The target is a Rhodobacterales protein annotated as a twin-arginine translocation pathway signal. Its binding site is made of loops, and the binder is a helical miniprotein of 64 residues.

Target sequence: MPPLLITRRTLIAGAASGLAMPALAQNLSATRTMRGGANNYLPNAPLVDKIGGGGFWMTGTVRRAGDGAPLANQRIQVWAHTTEGHERDPQSHGATLSDADGVFRLEMPQIVPAFGQAHGHLAYDSGEFETVFLRPVMAKPTDTSLNVDFVLTPA

Starting binder: QSPSEYERDMREIREYIRDMRSGREPPDRATLEEYDEALEYMMAAAPSYRDQFEELRRELEEFL

Predicted complex (target, then binder):
Amino acid sequence: MPPLLITRRTLIAGAASGLAMPALAQNLSATRTMRGGANNYLPNAPLVDKIGGGGFWMTGTVRRAGDGAPLANQRIQVWAHTTEGHERDPQSHGATLSDADGVFRLEMPQIVPAFGQAHGHLAYDSGEFETVFLRPVMAKPTDTSLNVDFVLTPA
Amino acid sequence: QSPSEYERDMREIREYIRDMRSGREPPDRATLEEYDEALEYMMAAAPSYRDQFEELRRELEEFL
């Protein structure tokens, strides 16, 4: 057998295996619901391109627990106390879908401090995976974006 | 947060306590958890309000 053929097949398999086996095969732990994350939750927030006048970006990823595979078309709800209203007001609520890379993005009005800290609320609650409520705190109240990730377990 | 923003927050928590005591609102665990954590944070961040925050936290504990 030609040594070039064996070397080429071995190299391709090794390189593909090494490069195609990202650290994502490691055991990625599911995101846990945060205390108070469900406060003011409204389960029927509309899918929108933008909540209110915008100016702030809520972003993150949605991935499967275990292998970390990106989860597309997952509904993520977002609400917060903002320059345009209280987090209980339905107008402060909206939803978006994750894209093919498991990325979600939703523009909303600037989050402002309430109850001591500037924070948002996010929910996954569509039934395919276990429900998760998140309540991330902003590093600085002047930040114009907040990133938070969902790692979901099948329901 | 400014003094008026802390006073707004306390007013909101106090209204919720009143609504629970009157029976207009059932206790909601997510709300109680968020307010309890918020009060703990605010006592450290705004110690001039500490006595008021402590009283509200004590009142919320009746429902936890």

The site presents an aromatic ring at F115, accessible backbone at G36, F115 and G116, and positive charge at R35, R88 and R135. Binder residues D9, E12 and I13 of helix 1 and Y35, A38 and M42 of helix 2 gather around the ring, while binder E37, E12 and E34 pair with the three arginines, respectively.

All structures and effects described here come from computation, not experiment. Each variant is made from and compared with the reference, the best design so far, initially the starting binder.

## Variant 1: position 48

S to R at position 48 probably makes no difference to predicted binding. Neither side chain keeps in touch with the target from this binder loop, and S48 stays.

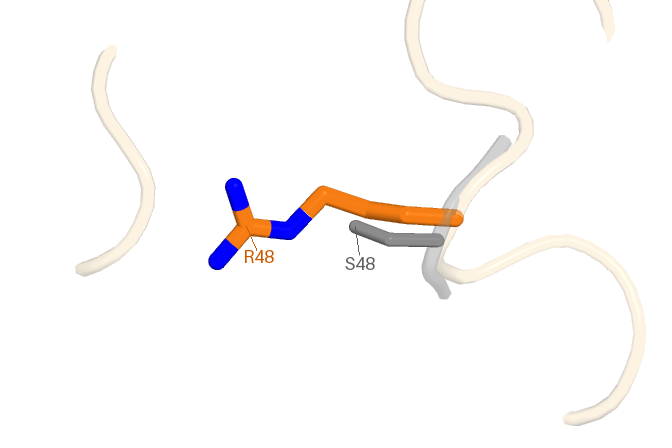
S to R at position 48, with the old side chain gray and the new orange; target residues, blue in close-ups, are here too distant to draw. Only one of the repeated predictions is pictured each time, with dashes for its possible hydrogen bonds; the description keeps to bonds found in a majority of the models.

## Variant 2: position 32

If L to I at position 32 is made, the reference is predicted to remain by far the better binder. Neither residue contacts the target steadily, yet binder Q1 and E33 lose hydrogen bonds to the backbone of target A114 and G36, respectively. The β-branched isoleucine may disturb helix 2, and L32 is retained.

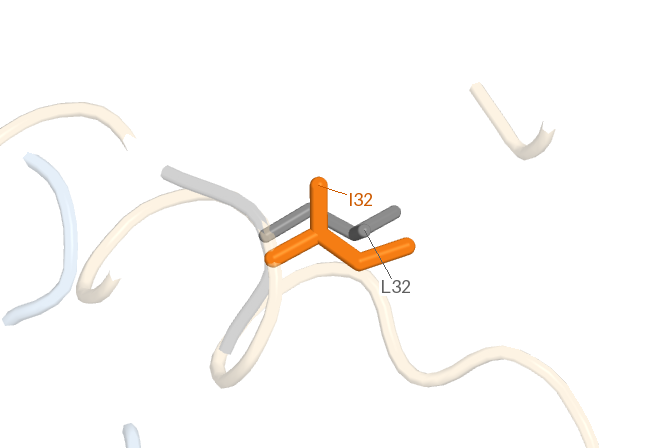
L to I at position 32, with no target residue near enough to draw.

## Variant 3: positions 5, 41 and 45

E to G at position 5, Y to R at position 41 and A to Q at position 45 together appear beneficial to modelled binding. In helix 2, Y41 lies against target G116 and Q117; R41 keeps the Q117 contact and hydrogen-bonds to the F115 backbone. Q45 bonds to the backbone of target G116, whereas alanine has no lasting contact. Position 5 engages the target in neither form.

The new bonds plausibly outweigh those lost at binder Q1, although no substitution is isolated. All three enter the reference.

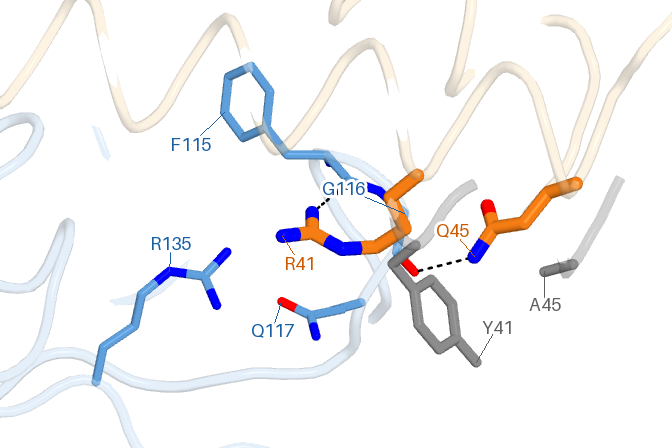
Y to R at position 41 and A to Q at position 45, with target F115, G116, Q117 and R135.

## Variant 4: position 31

With T to I at position 31, the binder is predicted to hold the target about as tightly. Both side chains only graze target N39 from helix 2, and T31 stays.

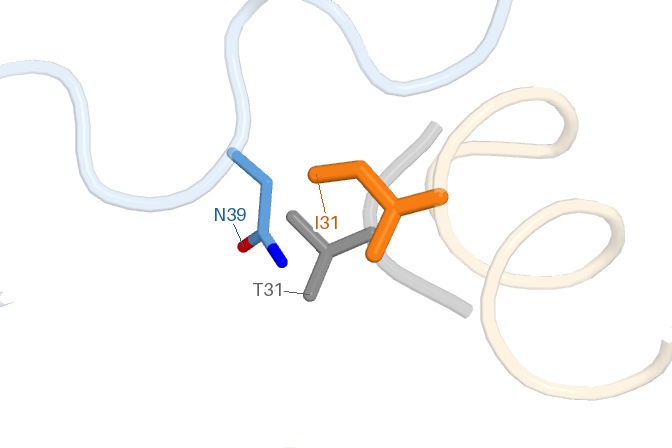
T to I at position 31, beside target N39.

## Variant 5: positions 9, 12 and 15

In the variant with D to T at position 9 and E to Y at positions 12 and 15, computed binding is far weaker than in the reference. No reliable arrangement of the complex emerges.

In the reference's helix 1, D9 hydrogen-bonds to the backbone of target F115, E12 bonds to target N40 and H86 and pairs with R88, and E15 brushes that arginine. Removing three acids beside a basic site may be the cause, and the set is discarded.

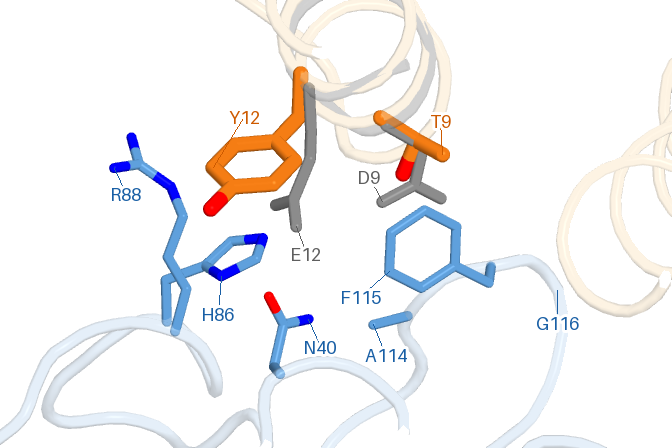
E to Y at position 12 and D to T at position 9, overlaid on the reference pose near target N40, H86, R88 and F115.

## Variant 6: positions 8, 38 and 45

Upon R to E at position 8, A to G at position 38 and Q to R at position 45, the complex is expected to form far less readily. The binder cannot be placed with confidence.

In the reference, which stands, R8 meets target H81 and H86, A38 rests on target F115, and Q45 bonds to target G116. Charge reversal, a lost methyl group or a more flexible helix could each contribute.

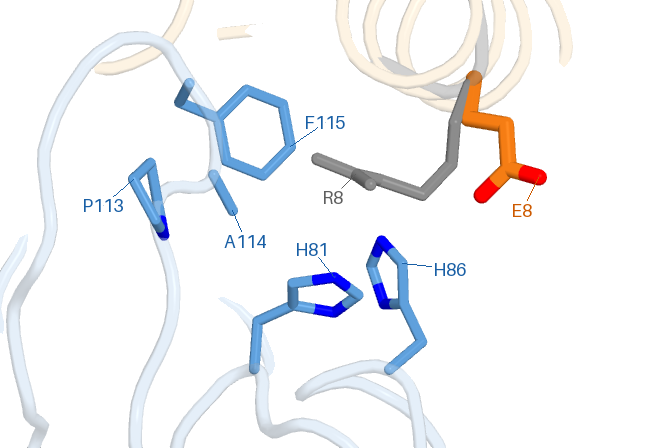
R to E at position 8, overlaid on the reference pose near target H81 and H86.

## Variant 7: positions 8, 37 and 45

R to N at position 8, E to T at position 37 and Q to E at position 45 bring a large predicted impairment. The binder's placement becomes uncertain. Threonine cannot reproduce the salt bridge from E37 to target R35, and glutamate lacks the amide with which Q45 may donate its bond to target G116. The effects cannot be separated, and nothing is kept.

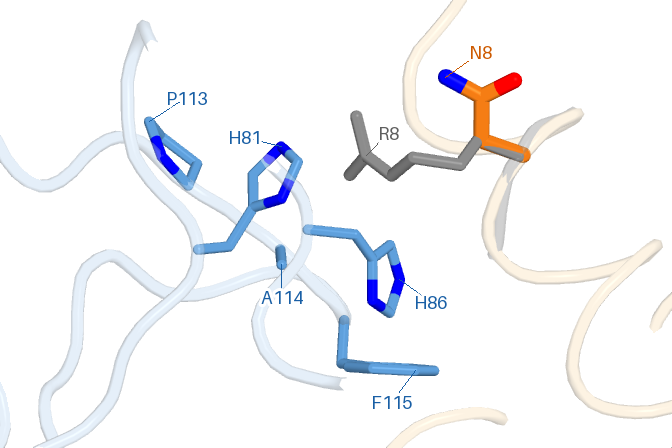
R to N at position 8, overlaid on the reference pose near target H81 and H86.

## Variant 8: positions 8, 15 and 35

If R to K at position 8, E to Q at position 15 and Y to E at position 35 are combined, the reference is expected to be much the better binder. No dependable complex is found. Replacing Y35, which lies against target N39 and F115, with a charged group is one plausible cause; losing the hydrogen bond from R8 to target H81 is another. The reference is unchanged.

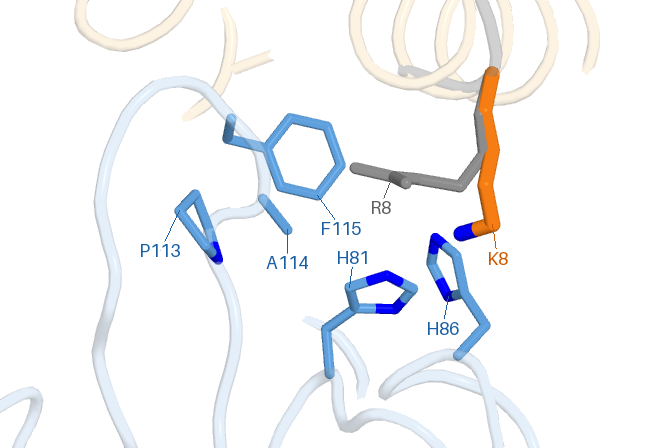
R to K at position 8, overlaid on the reference pose near target H81 and H86.

## Variant 9: position 37

E to A at position 37 appears beneficial to predicted binding. The salt bridge to target R35 disappears, and alanine scarcely reaches that residue, but binder E34, one helical turn away, takes over the pairing. A small side chain may let the arginine settle against a better-placed partner. A37 is carried forward.

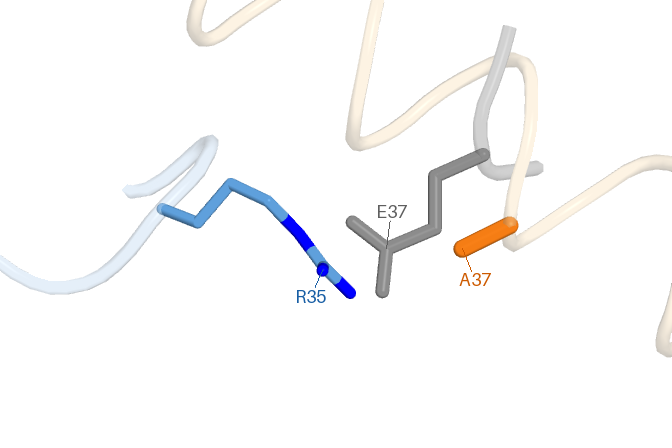
E to A at position 37, beside target R35.

## Variant 10: position 15

With E to D at position 15, the modelled binder holds the target about as tightly. E15 forms a salt bridge with target R88 in the current reference, and the shorter aspartate loses it. That pairing seems to add little, though E15 stays.

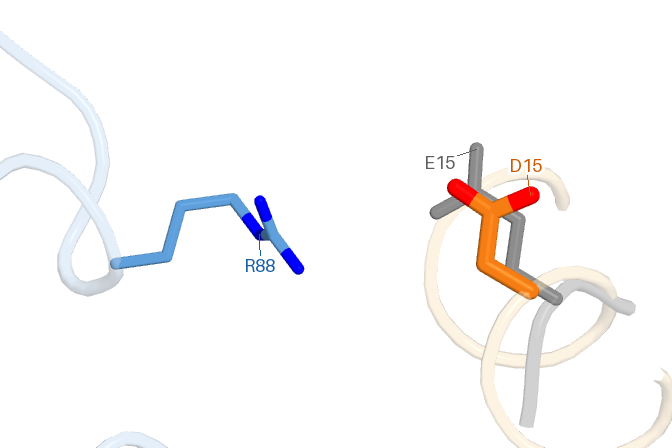
E to D at position 15, beside target R88.

## Variant 11: position 41

In the variant with R to L at position 41, predicted binding is far weaker. Leucine lies against target G116 and Q117 but cannot make arginine's hydrogen bonds to Q117 and the F115 backbone. Binder E34 also loses its salt bridge to target R35. These interactions apparently outweigh any repulsion between R41 and target R35 and R135, and R41 remains.

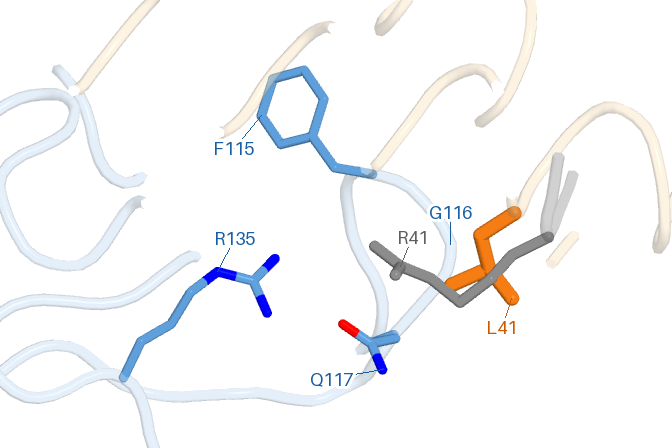
R to L at position 41, with target F115, G116, Q117 and R135.

## Variant 12: positions 9, 30 and 37

Upon D to E at position 9, A to G at position 30 and A to I at position 37, the complex is predicted to form much less readily. Its geometry is unresolved. A longer acid may spoil the bond from D9 to the target F115 backbone, and isoleucine may crowd target R35, which both alanines only skim. The combination is dropped.

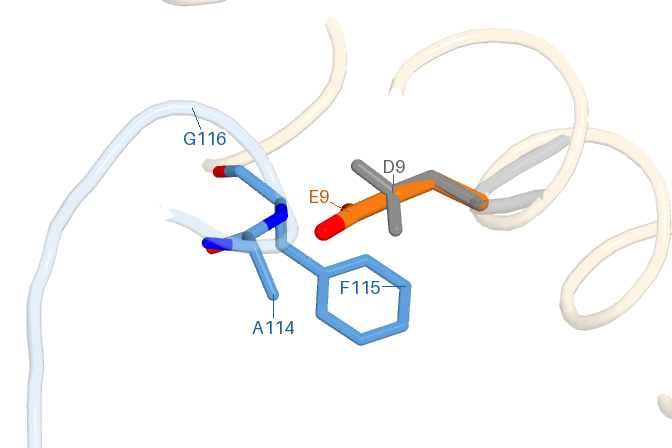
D to E at position 9, overlaid on the reference pose near target A114, F115 and G116.

## Variant 13: position 30

A to G at position 30 alone is a probable improvement in computed binding. Alanine lightly touches target R35 and G36, whereas glycine forms a backbone-to-backbone hydrogen bond with G36. Binder Y35 also gains contact with target N39.

Removing the methyl group seems to let helix 2 approach more closely, suggesting that the loss in variant 12 involves its other substitutions. G30 joins the reference.

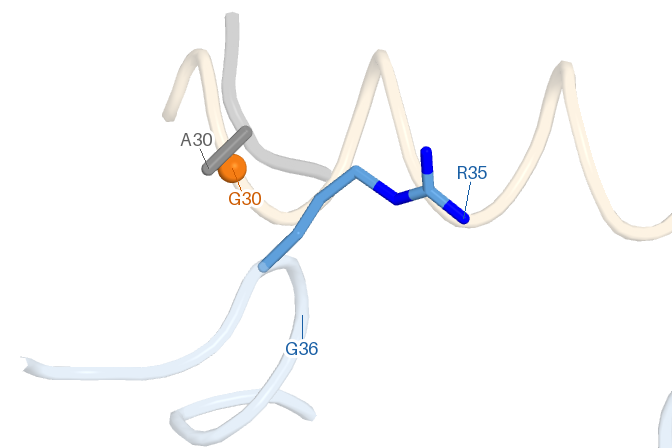
A to G at position 30, with target R35 and G36.

## Variant 14: position 9

If D to Y at position 9 is made, the reference is predicted to bind far better. The variant has no trustworthy placement. Aspartate both touches target F115 and bonds to its backbone, a close fit that a bulky ring probably cannot reproduce. D9 is retained.

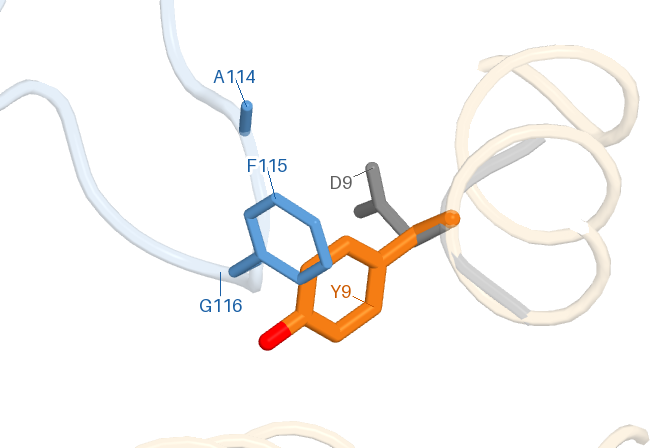
D to Y at position 9, overlaid on the reference pose near target A114, F115 and G116.

## Variant 15: position 41

R to K at position 41 appears highly detrimental to modelled binding. Like leucine, lysine rests on target G116 and Q117 without arginine's hydrogen bonds, and binder E34 again loses target R35. The branched guanidinium group therefore seems to matter more than charge alone. R41 stays.

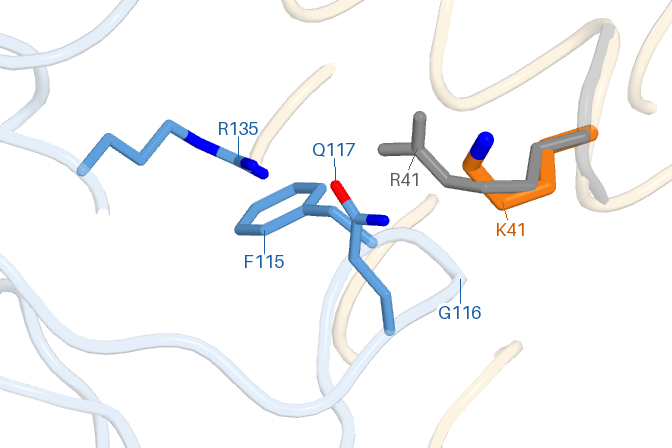
R to K at position 41, with target F115, G116, Q117 and R135.

## Variant 16: positions 9, 34 and 41

With D to G at position 9, E to D at position 34 and R to E at position 41, the binder is expected to bind far less tightly. No convincing complex results. The set removes both side chains that bond to the target F115 backbone and shortens the acid bridging target R35 and R135. Any of these could be responsible, and none is adopted.

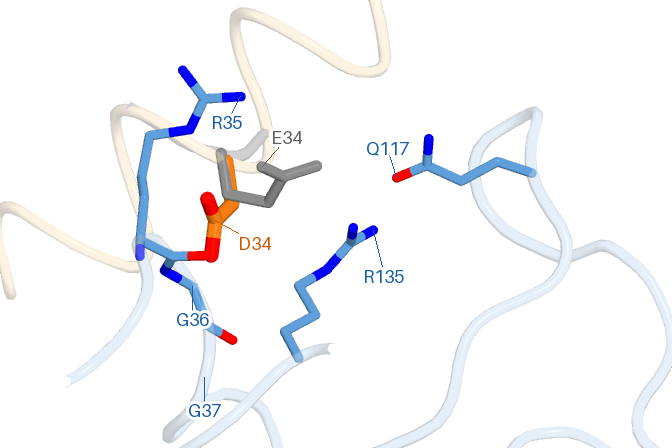
E to D at position 34, overlaid on the reference pose near target R35, G36 and R135.

## Variant 17: position 31

With T to I at position 31, now beside G30, predicted binding is about as strong as in the reference. Threonine grazes target G36 and N39, while isoleucine sits more fully against N39 to no evident benefit. T31 remains.

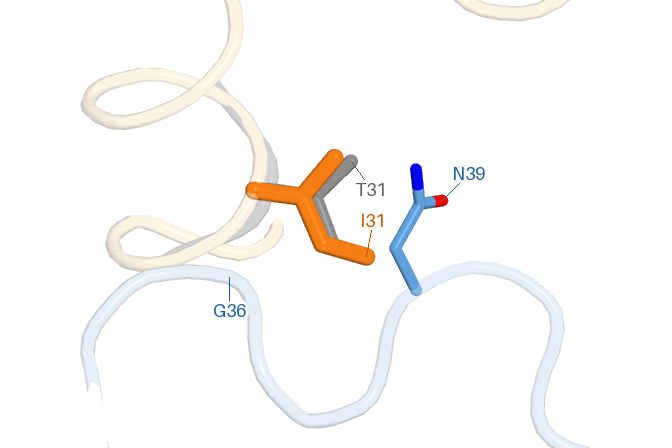
T to I at position 31, with target G36 and N39.

## Variant 18: position 37

Upon A to L at position 37, the modelled complex forms less readily. Leucine makes fuller contact with target R35, but binder E34 no longer packs against that arginine. The added bulk may displace a more useful interaction, and A37 is kept.

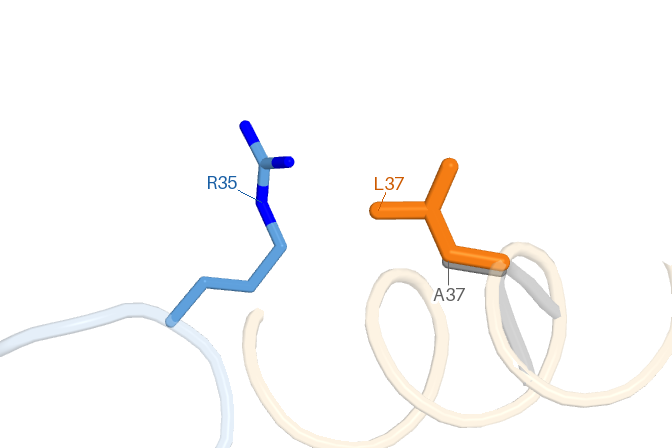
A to L at position 37, beside target R35.

## What the target wants

The best design is variant 13, predicted to bind far better than the start. It carries E to G at position 5, A to G at position 30, E to A at position 37, Y to R at position 41 and A to Q at position 45.

Final binder: QSPSGYERDMREIREYIRDMRSGREPPDRGTLEEYDAALERMMAQAPSYRDQFEELRRELEEFL

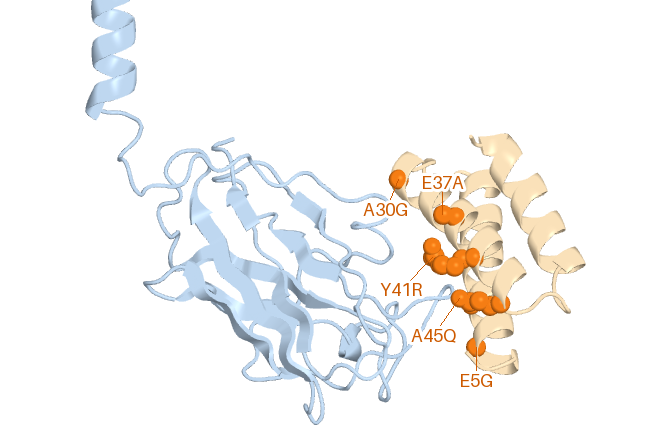
The final complex, with the target pale blue, the binder pale orange and side chains that differ from the start as orange spheres.

The predictions favor a binder that surrounds target F115 with I13, Y35, A38 and M42 and hydrogen-bonds to that loop's backbone. Those bonds come from a short acid at position 9, arginine at 41 and glutamine at 45, although the glutamine is never tested alone. Toward target R35, G36 and R135, they favor glutamate at binder position 34, flanked by glycine at 30 and alanine at 37. Binder R8 and E12, facing target H86 and R88, seem worth keeping, on the evidence of combined substitutions only.

The predictions disfavor tyrosine at binder position 9, leucine or lysine at 41, larger residues at 37, and isoleucine at 32, even though that position has no steady target contact. Positions 15, 31 and 48 tolerate the single substitutions tried but gain nothing from them.